# A nanobody against an Enterococcus fructose transporter subunit

The site on subunit IIA of the Enterococcus PTS fructose transporter poses a mixed chemical problem. Greasy helical side chains lie beside exposed backbone and loops rich in polar and charged residues, so a binder has to cover hydrocarbon without stranding polar groups.

Target sequence: MRKIVIATHSMMAKGLKDTLEFIIGPQKSLLAITAYIDSDYSINQEIEQLFSDLAPDDELIVTVDLLGGSVSNAFSEQIGKDNFYLISGVNLPLLLELCLSGEQDTKKLIQKAMNSGNEGIVLVNELLEKTEEDDF

Starting nanobody (VHH, 115 residues): QVQLVESGGGLVQAGGSLRLSCAASGFTGEVRLMYWYRQAPGKEREWVAAILTLLGLTEYADSVKGRFTISRDNAKNTVYLQMNSLKPEDTAVYYCYVYYGDEYWGQGTQVTVSA

Structure prediction before any mutation:
Amino acid sequence: MRKIVIATHSMMAKGLKDTLEFIIGPQKSLLAITAYIDSDYSINQEIEQLFSDLAPDDELIVTVDLLGGSVSNAFSEQIGKDNFYLISGVNLPLLLELCLSGEQDTKKLIQKAMNSGNEGIVLVNELLEKTEEDDF
Amino acid sequence: QVQLVESGGGLVQAGGSLRLSCAASGFTGEVRLMYWYRQAPGKEREWVAAILTLLGLTEYADSVKGRFTISRDNAKNTVYLQMNSLKPEDTAVYYCYVYYGDEYWGQGTQVTVSA
């Protein structure tokens, strides 16, 4: 099974999960991890539990908020494990592609999702100007 | 009682067209995301297309992009797959799929494309 995790500092992961499921409906394989909400929080315990719950043929795609941040760095220690992928800079267009597409080639799916996430960040003002200029 | 019923399969020559239908019934709320999958003999089930009705978004597997069109009639709660420029490689049982608290699959409809 392909499992998708959103892991962020504070409540961002919950907000992204809630918004995404509002748009596409409930998703069984989508999990939100809201790191550092209280003083007793341990990201390493969350990561250990997450990996212990995986079946051998499960794929895990983790999306995090900040490249080089403490959440990203904690998950980076798991890089090298089979069927584990870590993406930083999560946004709604990236998540929408990950969940909407039925693409079975995981690396191809991830590239499509990264493209959607990057293409989803635009200065909309410039889109309107460019369209008018390209008309002739 | 939840049901997904596919129809419209058959035998067609390469280059031909078919239109598949999937009628959904028995769901207690709005189904927003619907899929087509297919399974060729001896192969794993593969994704073909998806439609998200809330935003009007569609997605296609690369192997069918430009040839297949997924659409939905919200009034009839029916999803369609228009298959044009069919190839022998498109031969498979086609399934419609919905996730709505649980996974729901139709019984499938056979599509056979002759050379």

Numbering runs sequentially along each chain, without an antibody scheme. All structures and binding effects come from computer modelling, and none is measured. Each mutant is built on, and compared with, the best design so far, called the working design. Mutations are always in the binder.

## CDR1 and CDR2 over the helices

The first mutant is L54V + D102E. Leu54 in CDR2 rests against target Ile23, while Asp102 in CDR3 has no lasting contact. The predicted effect is positive, and this becomes the working design. Val54 only grazes Ile23 and Glu102 remains free, but binder Glu103 now meets target Lys28. These small changes do not clearly explain the gain.

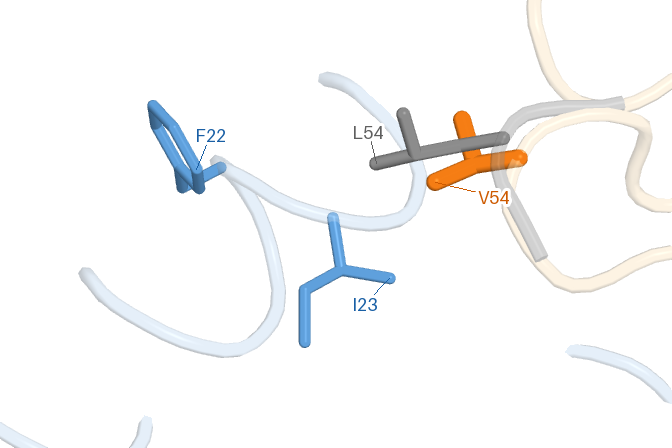
L54V beside target Phe22 and Ile23, with the old side chain gray, the new one orange and target residues blue. Each close-up shows one of several predicted models, with close polar atoms joined by dashes; the text goes by what most predictions agree on, which may be fewer bonds.

R32K + L33F + L52I + L55D alters the cover over target Ile23 and Ile24. Arg32 hydrogen-bonds to the target's Phe22 backbone and lies against Ile24, Leu33 touches Ile24 and Leu100, Leu52 touches both isoleucines, and Leu55 touches Ile23. Predicted affinity is far lower. No reliable pose emerges, so the cause is uncertain, though losing arginine's guanidinium and bringing a charge toward Ile23 are both plausible costs.

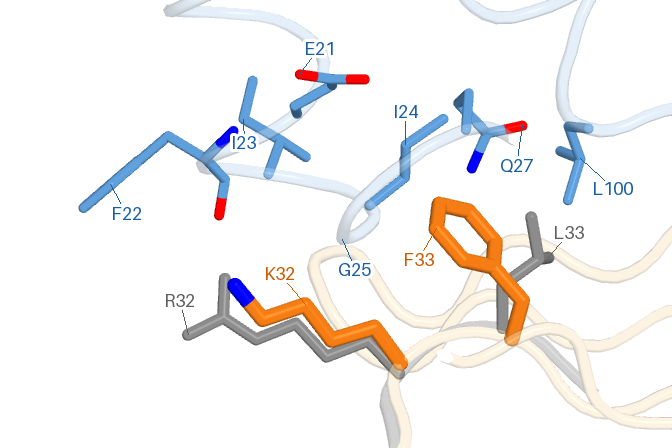
L33F and R32K laid onto the earlier pose, near target Phe22, Ile23, Ile24 and Leu100.

In L57I + E59H, both original residues lie against target Leu100, and Glu59 also sits near the like charge of target Glu97. The result is a large predicted loss. The model cannot place this binder with confidence. Removing an apparent repulsion is evidently not enough, perhaps because the new shapes fit Leu100 poorly.

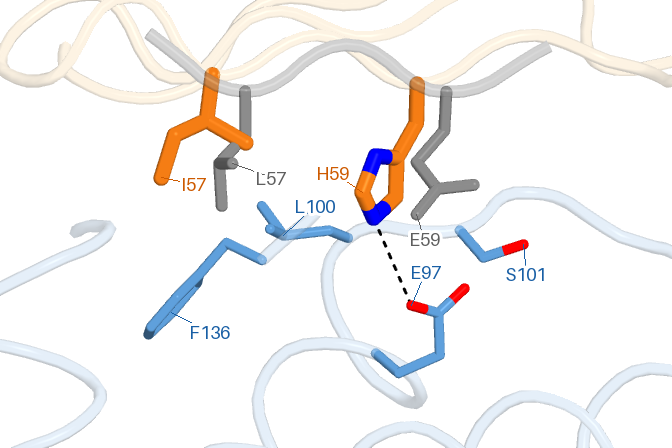
E59H and L57I with target Glu97, Leu100 and Ser101.

## CDR3 and its neighbours at the target loop

L33I + L57D + Y99T + E103D spans all three CDRs. Leu33 contacts target Ile24 and Leu100, Leu57 contacts Leu100, Tyr99 lies along Pro26, Gln27 and Lys28, and Glu103 forms a salt bridge with Lys28. Predicted binding is essentially unchanged, so the working design stays. Ile33 keeps both partners, Thr99 hydrogen-bonds to Gln27, and binder Gly101 gains a backbone bond to Pro26. These may offset the lost salt bridge, Asp57's weaker contact and a lost bond from binder Tyr35 to Leu100.

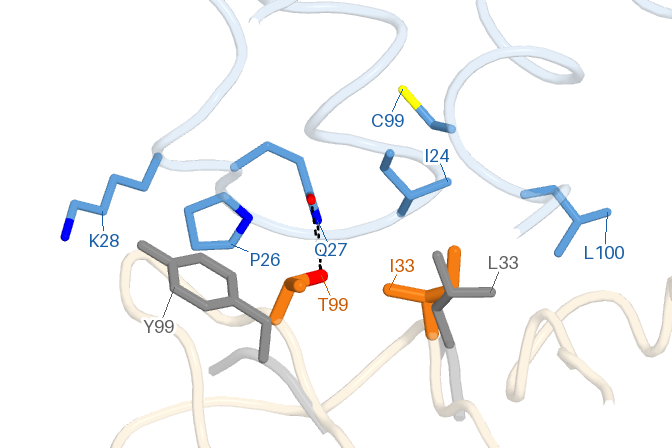
L33I and Y99T among target Ile24, Pro26, Gln27, Lys28 and Leu100.

R32H + L55G replaces the arginine bonded to the target's Phe22 backbone and the leucine against Ile23. The pair is predicted to impair binding severely. There is no dependable pose to inspect. Histidine may be too short to reach the backbone, and glycine leaves no side chain to cover Ile23.

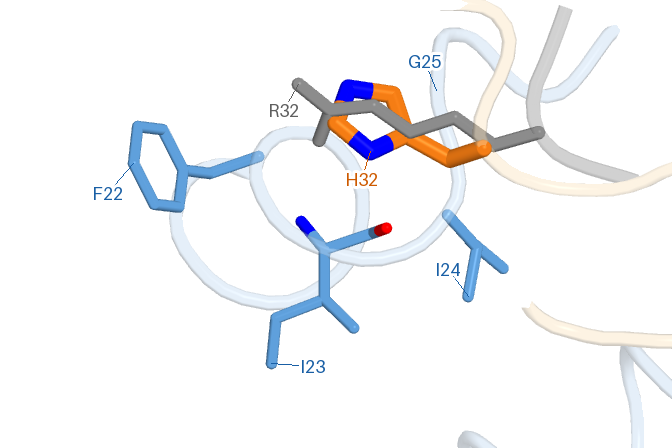
R32H beside target Phe22, Ile23, Ile24 and Gly25.

L52V + Y99W shrinks the leucine over target Ile23 and Ile24 and enlarges the ring along Pro26 to Lys28. Predicted affinity is lower. Both new residues keep those partners, and Val52 adds Leu100. However, binder Tyr35 and Trp47 lose hydrogen bonds to target Leu100 and Gln104, and binder Asp62 nears the like charge of target Glu103. The binder may be seated less well overall.

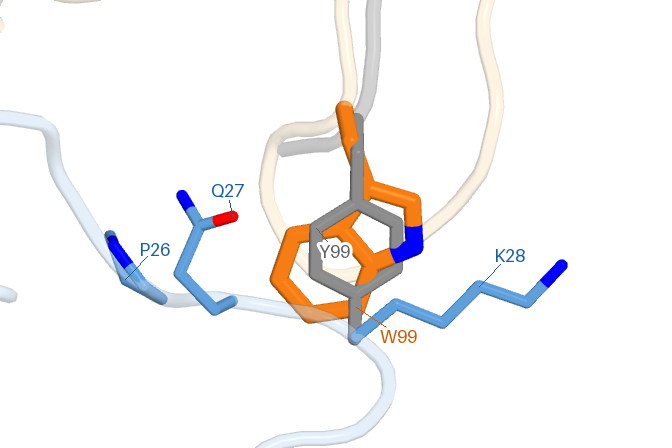
Y99W against target Pro26, Gln27 and Lys28.

## Side chains facing the target backbone

Y35D + L52I changes the tyrosine that hydrogen-bonds to the backbone of target Cys99 and Leu100, along with the leucine over Ile23 and Ile24. The predicted effect is strongly negative. Ile52 keeps its partners and adds Leu100, but Asp35 makes no stable contact, and framework Arg45 and Trp47 lose their backbone bonds to target Gln104. Aspartate is short and cannot donate a hydrogen bond as tyrosine does, which likely contributes.

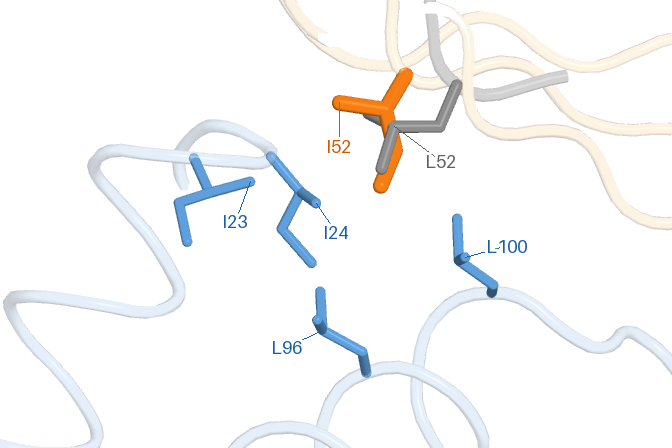
L52I near target Ile23, Ile24, Leu96 and Leu100.

In L33M + V54N, the outgoing leucine touches target Ile24 and Leu100, and the valine only brushes Ile23. This gives a predicted gain, and both mutations enter the working design. Met33 extends to target Cys99, Asn54 hydrogen-bonds to the Ile23 backbone, and binder Tyr35 and Leu52 settle against Leu100. An amide may suit position 54 because it can satisfy exposed backbone, although the two mutations' shares cannot be separated.

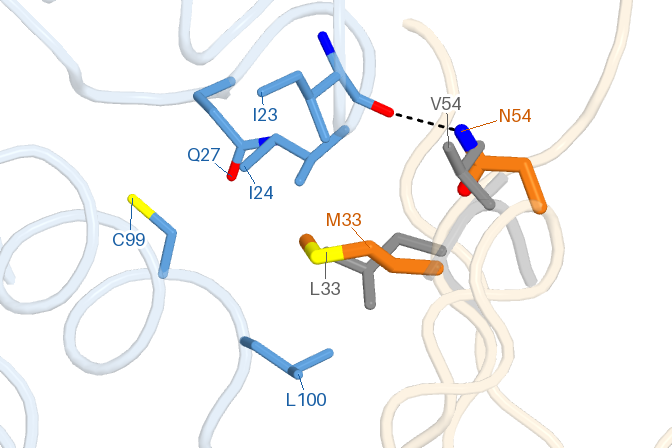
L33M and V54N with target Ile23, Ile24, Cys99 and Leu100.

## CDR1 and CDR3 together

V31P + M33L + Y99R + Y100D follows. Val31 and Tyr100 have no persistent contacts, Met33 touches target Ile24, Cys99 and Leu100, and Tyr99 lies against Gln27 and Lys28. The set is predicted to improve binding and is carried forward whole. Arg99 hydrogen-bonds to target Gln27 and the Cys99 backbone, binder Gly101 pairs backbone to backbone with Pro26, and binder Glu102 forms a salt bridge with Lys28. Leu33 retains Ile24 and Leu100, Asp100 skims Gly25 and Pro26, and Pro31 stays clear. The new polar network is a likely source of the gain, with arginine's long reach linking the target loop to a helix.

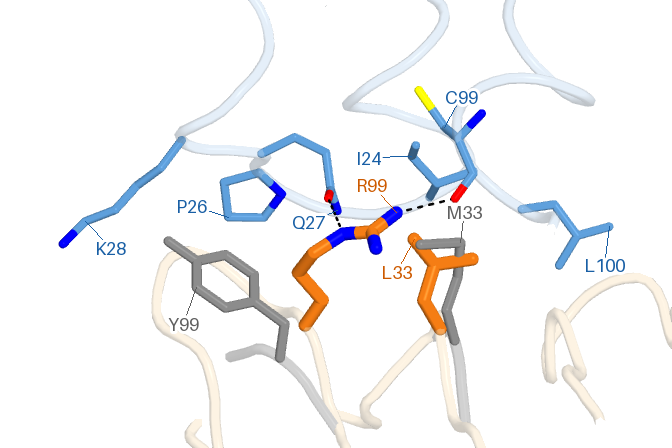
M33L and Y99R among target Ile24, Gln27, Lys28, Cys99 and Leu100.

L33S + L52T + R99F + G101S changes Leu33 over target Ile24 and Leu100, Leu52 over Ile24, Arg99 with its bonds to Gln27 and Cys99, and Gly101 with its bond to Pro26. Predicted affinity falls sharply. Ser33 finds the Ile24 backbone but gives up the hydrophobic contacts, while Thr52 touches Ile24 and Leu100. Phe99 lies along Pro26 to Lys28 without hydrogen bonding, and binder Ser101 hardly reaches Pro26. Binder Arg32, Tyr35 and Trp47 also lose bonds, suggesting widespread loosening.

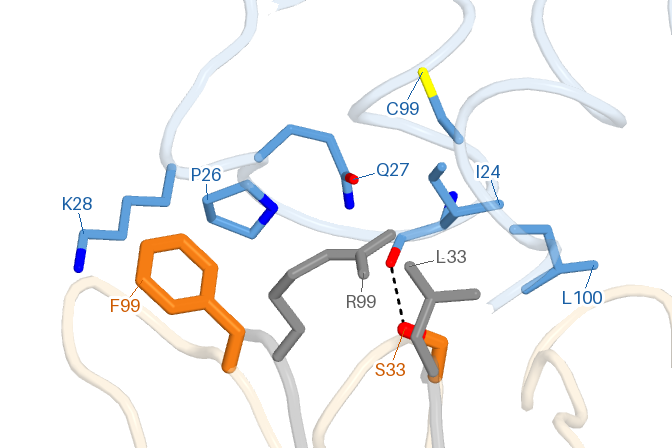
R99F and L33S near target Ile24, Pro26, Gln27, Lys28 and Leu100.

L33M + D100Y restores two earlier residues, replacing the leucine on target Ile24 and Leu100 and the aspartate that skims Gly25 and Pro26. A large predicted loss results. The pose shifts, neither new residue holds a contact, and binder Asp62 loses its salt bridge to target Lys108. Both residues were present in an earlier working design, so their effect probably depends on neighbours such as Pro31 and Arg99.

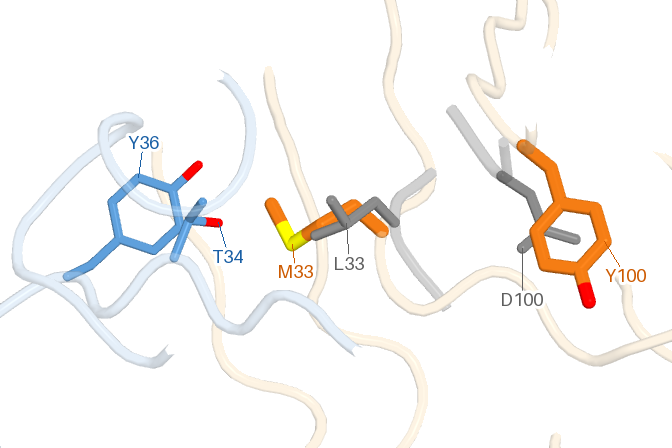
L33M and D100Y with the old binder laid onto the new pose, near target Thr34 and Tyr36.

## Around the target's Ile23 and Leu100

In L33F + N54D + L55A + E59P, Leu33 covers target Ile24 and Leu100, Asn54 bonds to the Ile23 backbone, and Leu55 grazes Ile23. Glu59 touches Leu100 near Glu97 and forms a salt bridge with Lys112. The predicted effect is heavily negative. No trustworthy pose is found. Aspartate lacks asparagine's donor group and proline may distort the strand, but neither explanation is isolated.

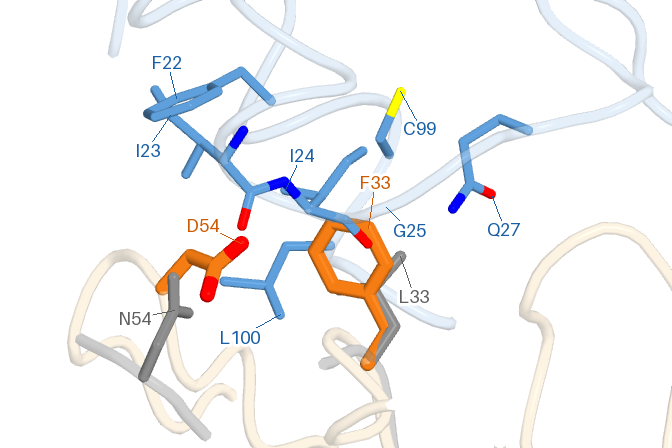
L33F and N54D laid onto the earlier pose, beside target Ile23, Ile24, Cys99 and Leu100.

L33K + Y35E replaces the leucine between target Ile24 and Leu100 and the tyrosine bonded to the Cys99 and Leu100 backbone. Predicted affinity is much lower. The model settles on no convincing arrangement. Burying charges against this greasy patch would probably cost more in lost hydration than it returns.

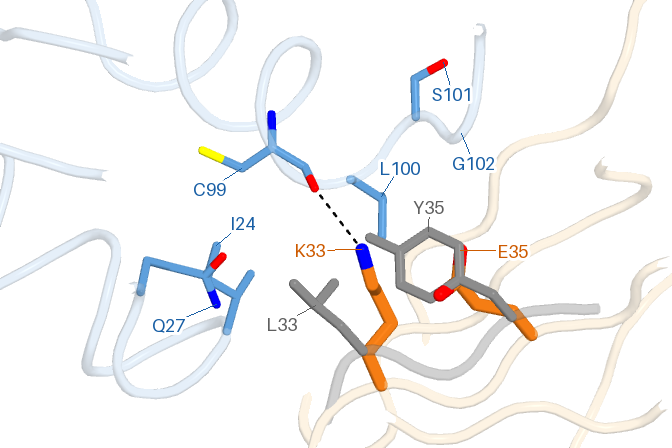
L33K and Y35E near target Ile24, Gln27, Cys99 and Leu100.

I51H + N54F changes an isoleucine in marginal contact with target Leu100 and the asparagine bonded to the Ile23 backbone. These mutations are predicted to impair binding greatly. Phe54 lies against target Phe22 and Ile23 without the hydrogen bond, and His51 makes no lasting contact. Since leucine and valine also served at 54, the lost bond may be only part of the cause, and histidine could disturb the nanobody's own core.

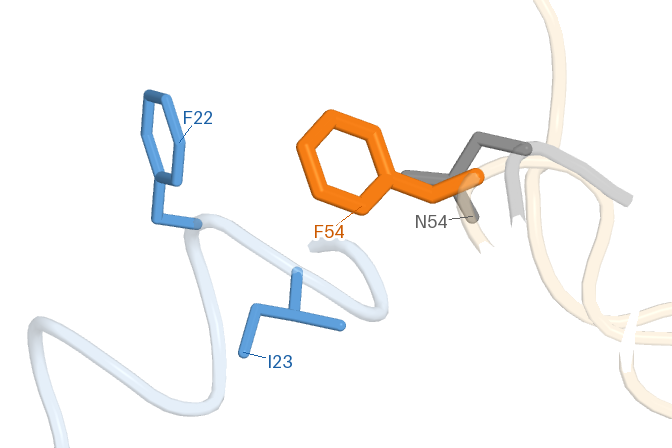
N54F beside target Phe22 and Ile23.

R32Y + Y35N alters two backbone-binding residues: Arg32 bonds to target Phe22 and Ile23, and Tyr35 to Cys99 and Leu100. The predicted loss is severe. The binder's placement is too uncertain to read. Both replacements can donate hydrogen bonds, so reach and geometry may be what they lack.

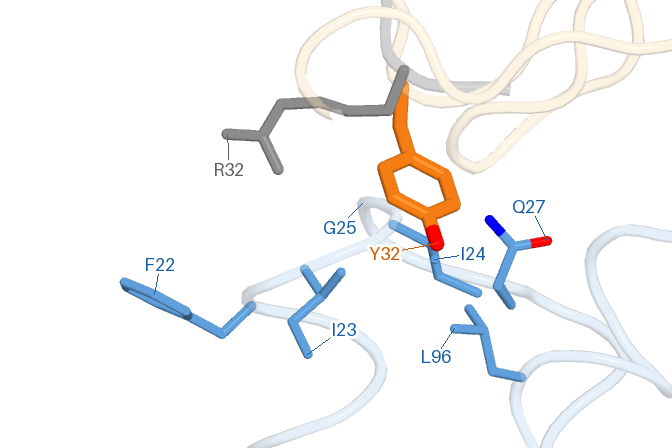
R32Y laid onto the earlier pose, near target Phe22, Ile23, Ile24 and Gly25.

L55F + E59V replaces the leucine grazing target Ile23 and the glutamate that touches Leu100 and pairs with Lys112. Predicted affinity is far lower. Phe55 sits against Ile23 and Val59 keeps Leu100, while binder Asp62 takes over the salt bridge to Lys112. However, binder Arg32 loses its bond to Ile23 and Trp47 its bond to Gln104. The added hydrophobic surface apparently does not compensate.

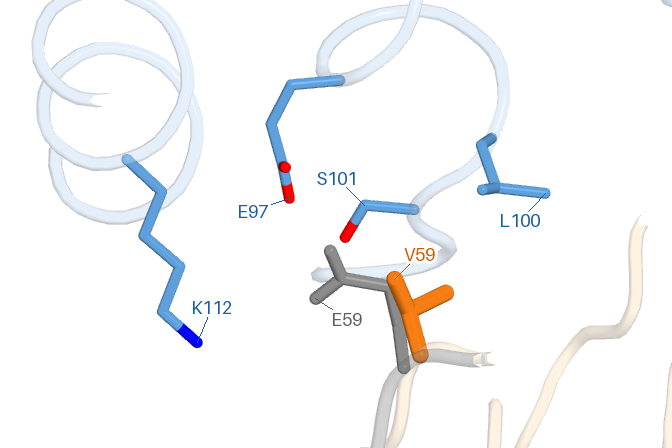
E59V with target Glu97, Leu100, Ser101 and Lys112.

## What this target wants from a binder

The best design overall carries V31P + L54N + Y99R + Y100D + D102E relative to the start. Its predicted binding is far stronger, and its interface is modelled with confidence.

Final sequence: QVQLVESGGGLVQAGGSLRLSCAASGFTGEPRLMYWYRQAPGKEREWVAAILTNLGLTEYADSVKGRFTISRDNAKNTVYLQMNSLKPEDTAVYYCYVRDGEEYWGQGTQVTVSA

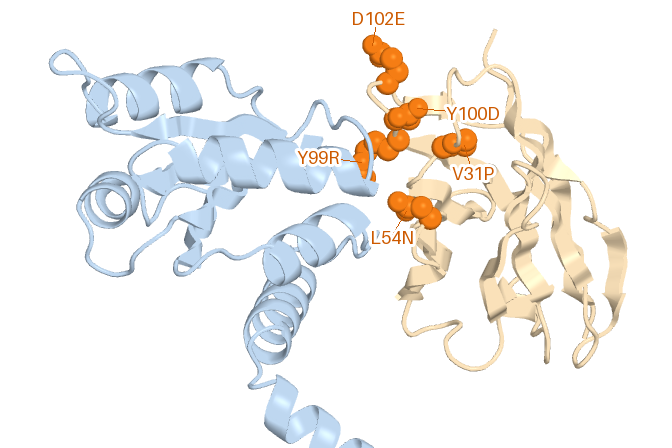
The final complex, with the target pale blue, the binder pale orange and side chains that differ from the start as orange spheres.

The predictions favor an aliphatic centre ringed by hydrogen bonds to the target backbone. Binder Leu33, Ala50 and Leu52 cover target Ile24 and Leu100. Position 33 accepts isoleucine or methionine in some backgrounds, while every mutant that replaces Leu52 fares worse.

Around that centre, the predictions favor donors of the right length: binder Arg32 for target Phe22 and Ile23, Asn54 for Ile23, Tyr35 for Cys99 and Leu100, and Arg99 for Gln27 and Cys99. Binder Gly101 offers its backbone to target Pro26, and framework Arg45 and Trp47 offer theirs to Gln104. At the rim, acidic binder residues meet target lysines: Glu102 with Lys28, Glu59 with Lys112 and Asp62 with Lys108.

Because the mutations come in groups, the cautions are inferences. The predictions disfavor replacing Arg32 or Tyr35, putting polar or aromatic residues at 33, adding aromatic bulk at 54 or 55, and removing Glu59 merely because it lies near another acid.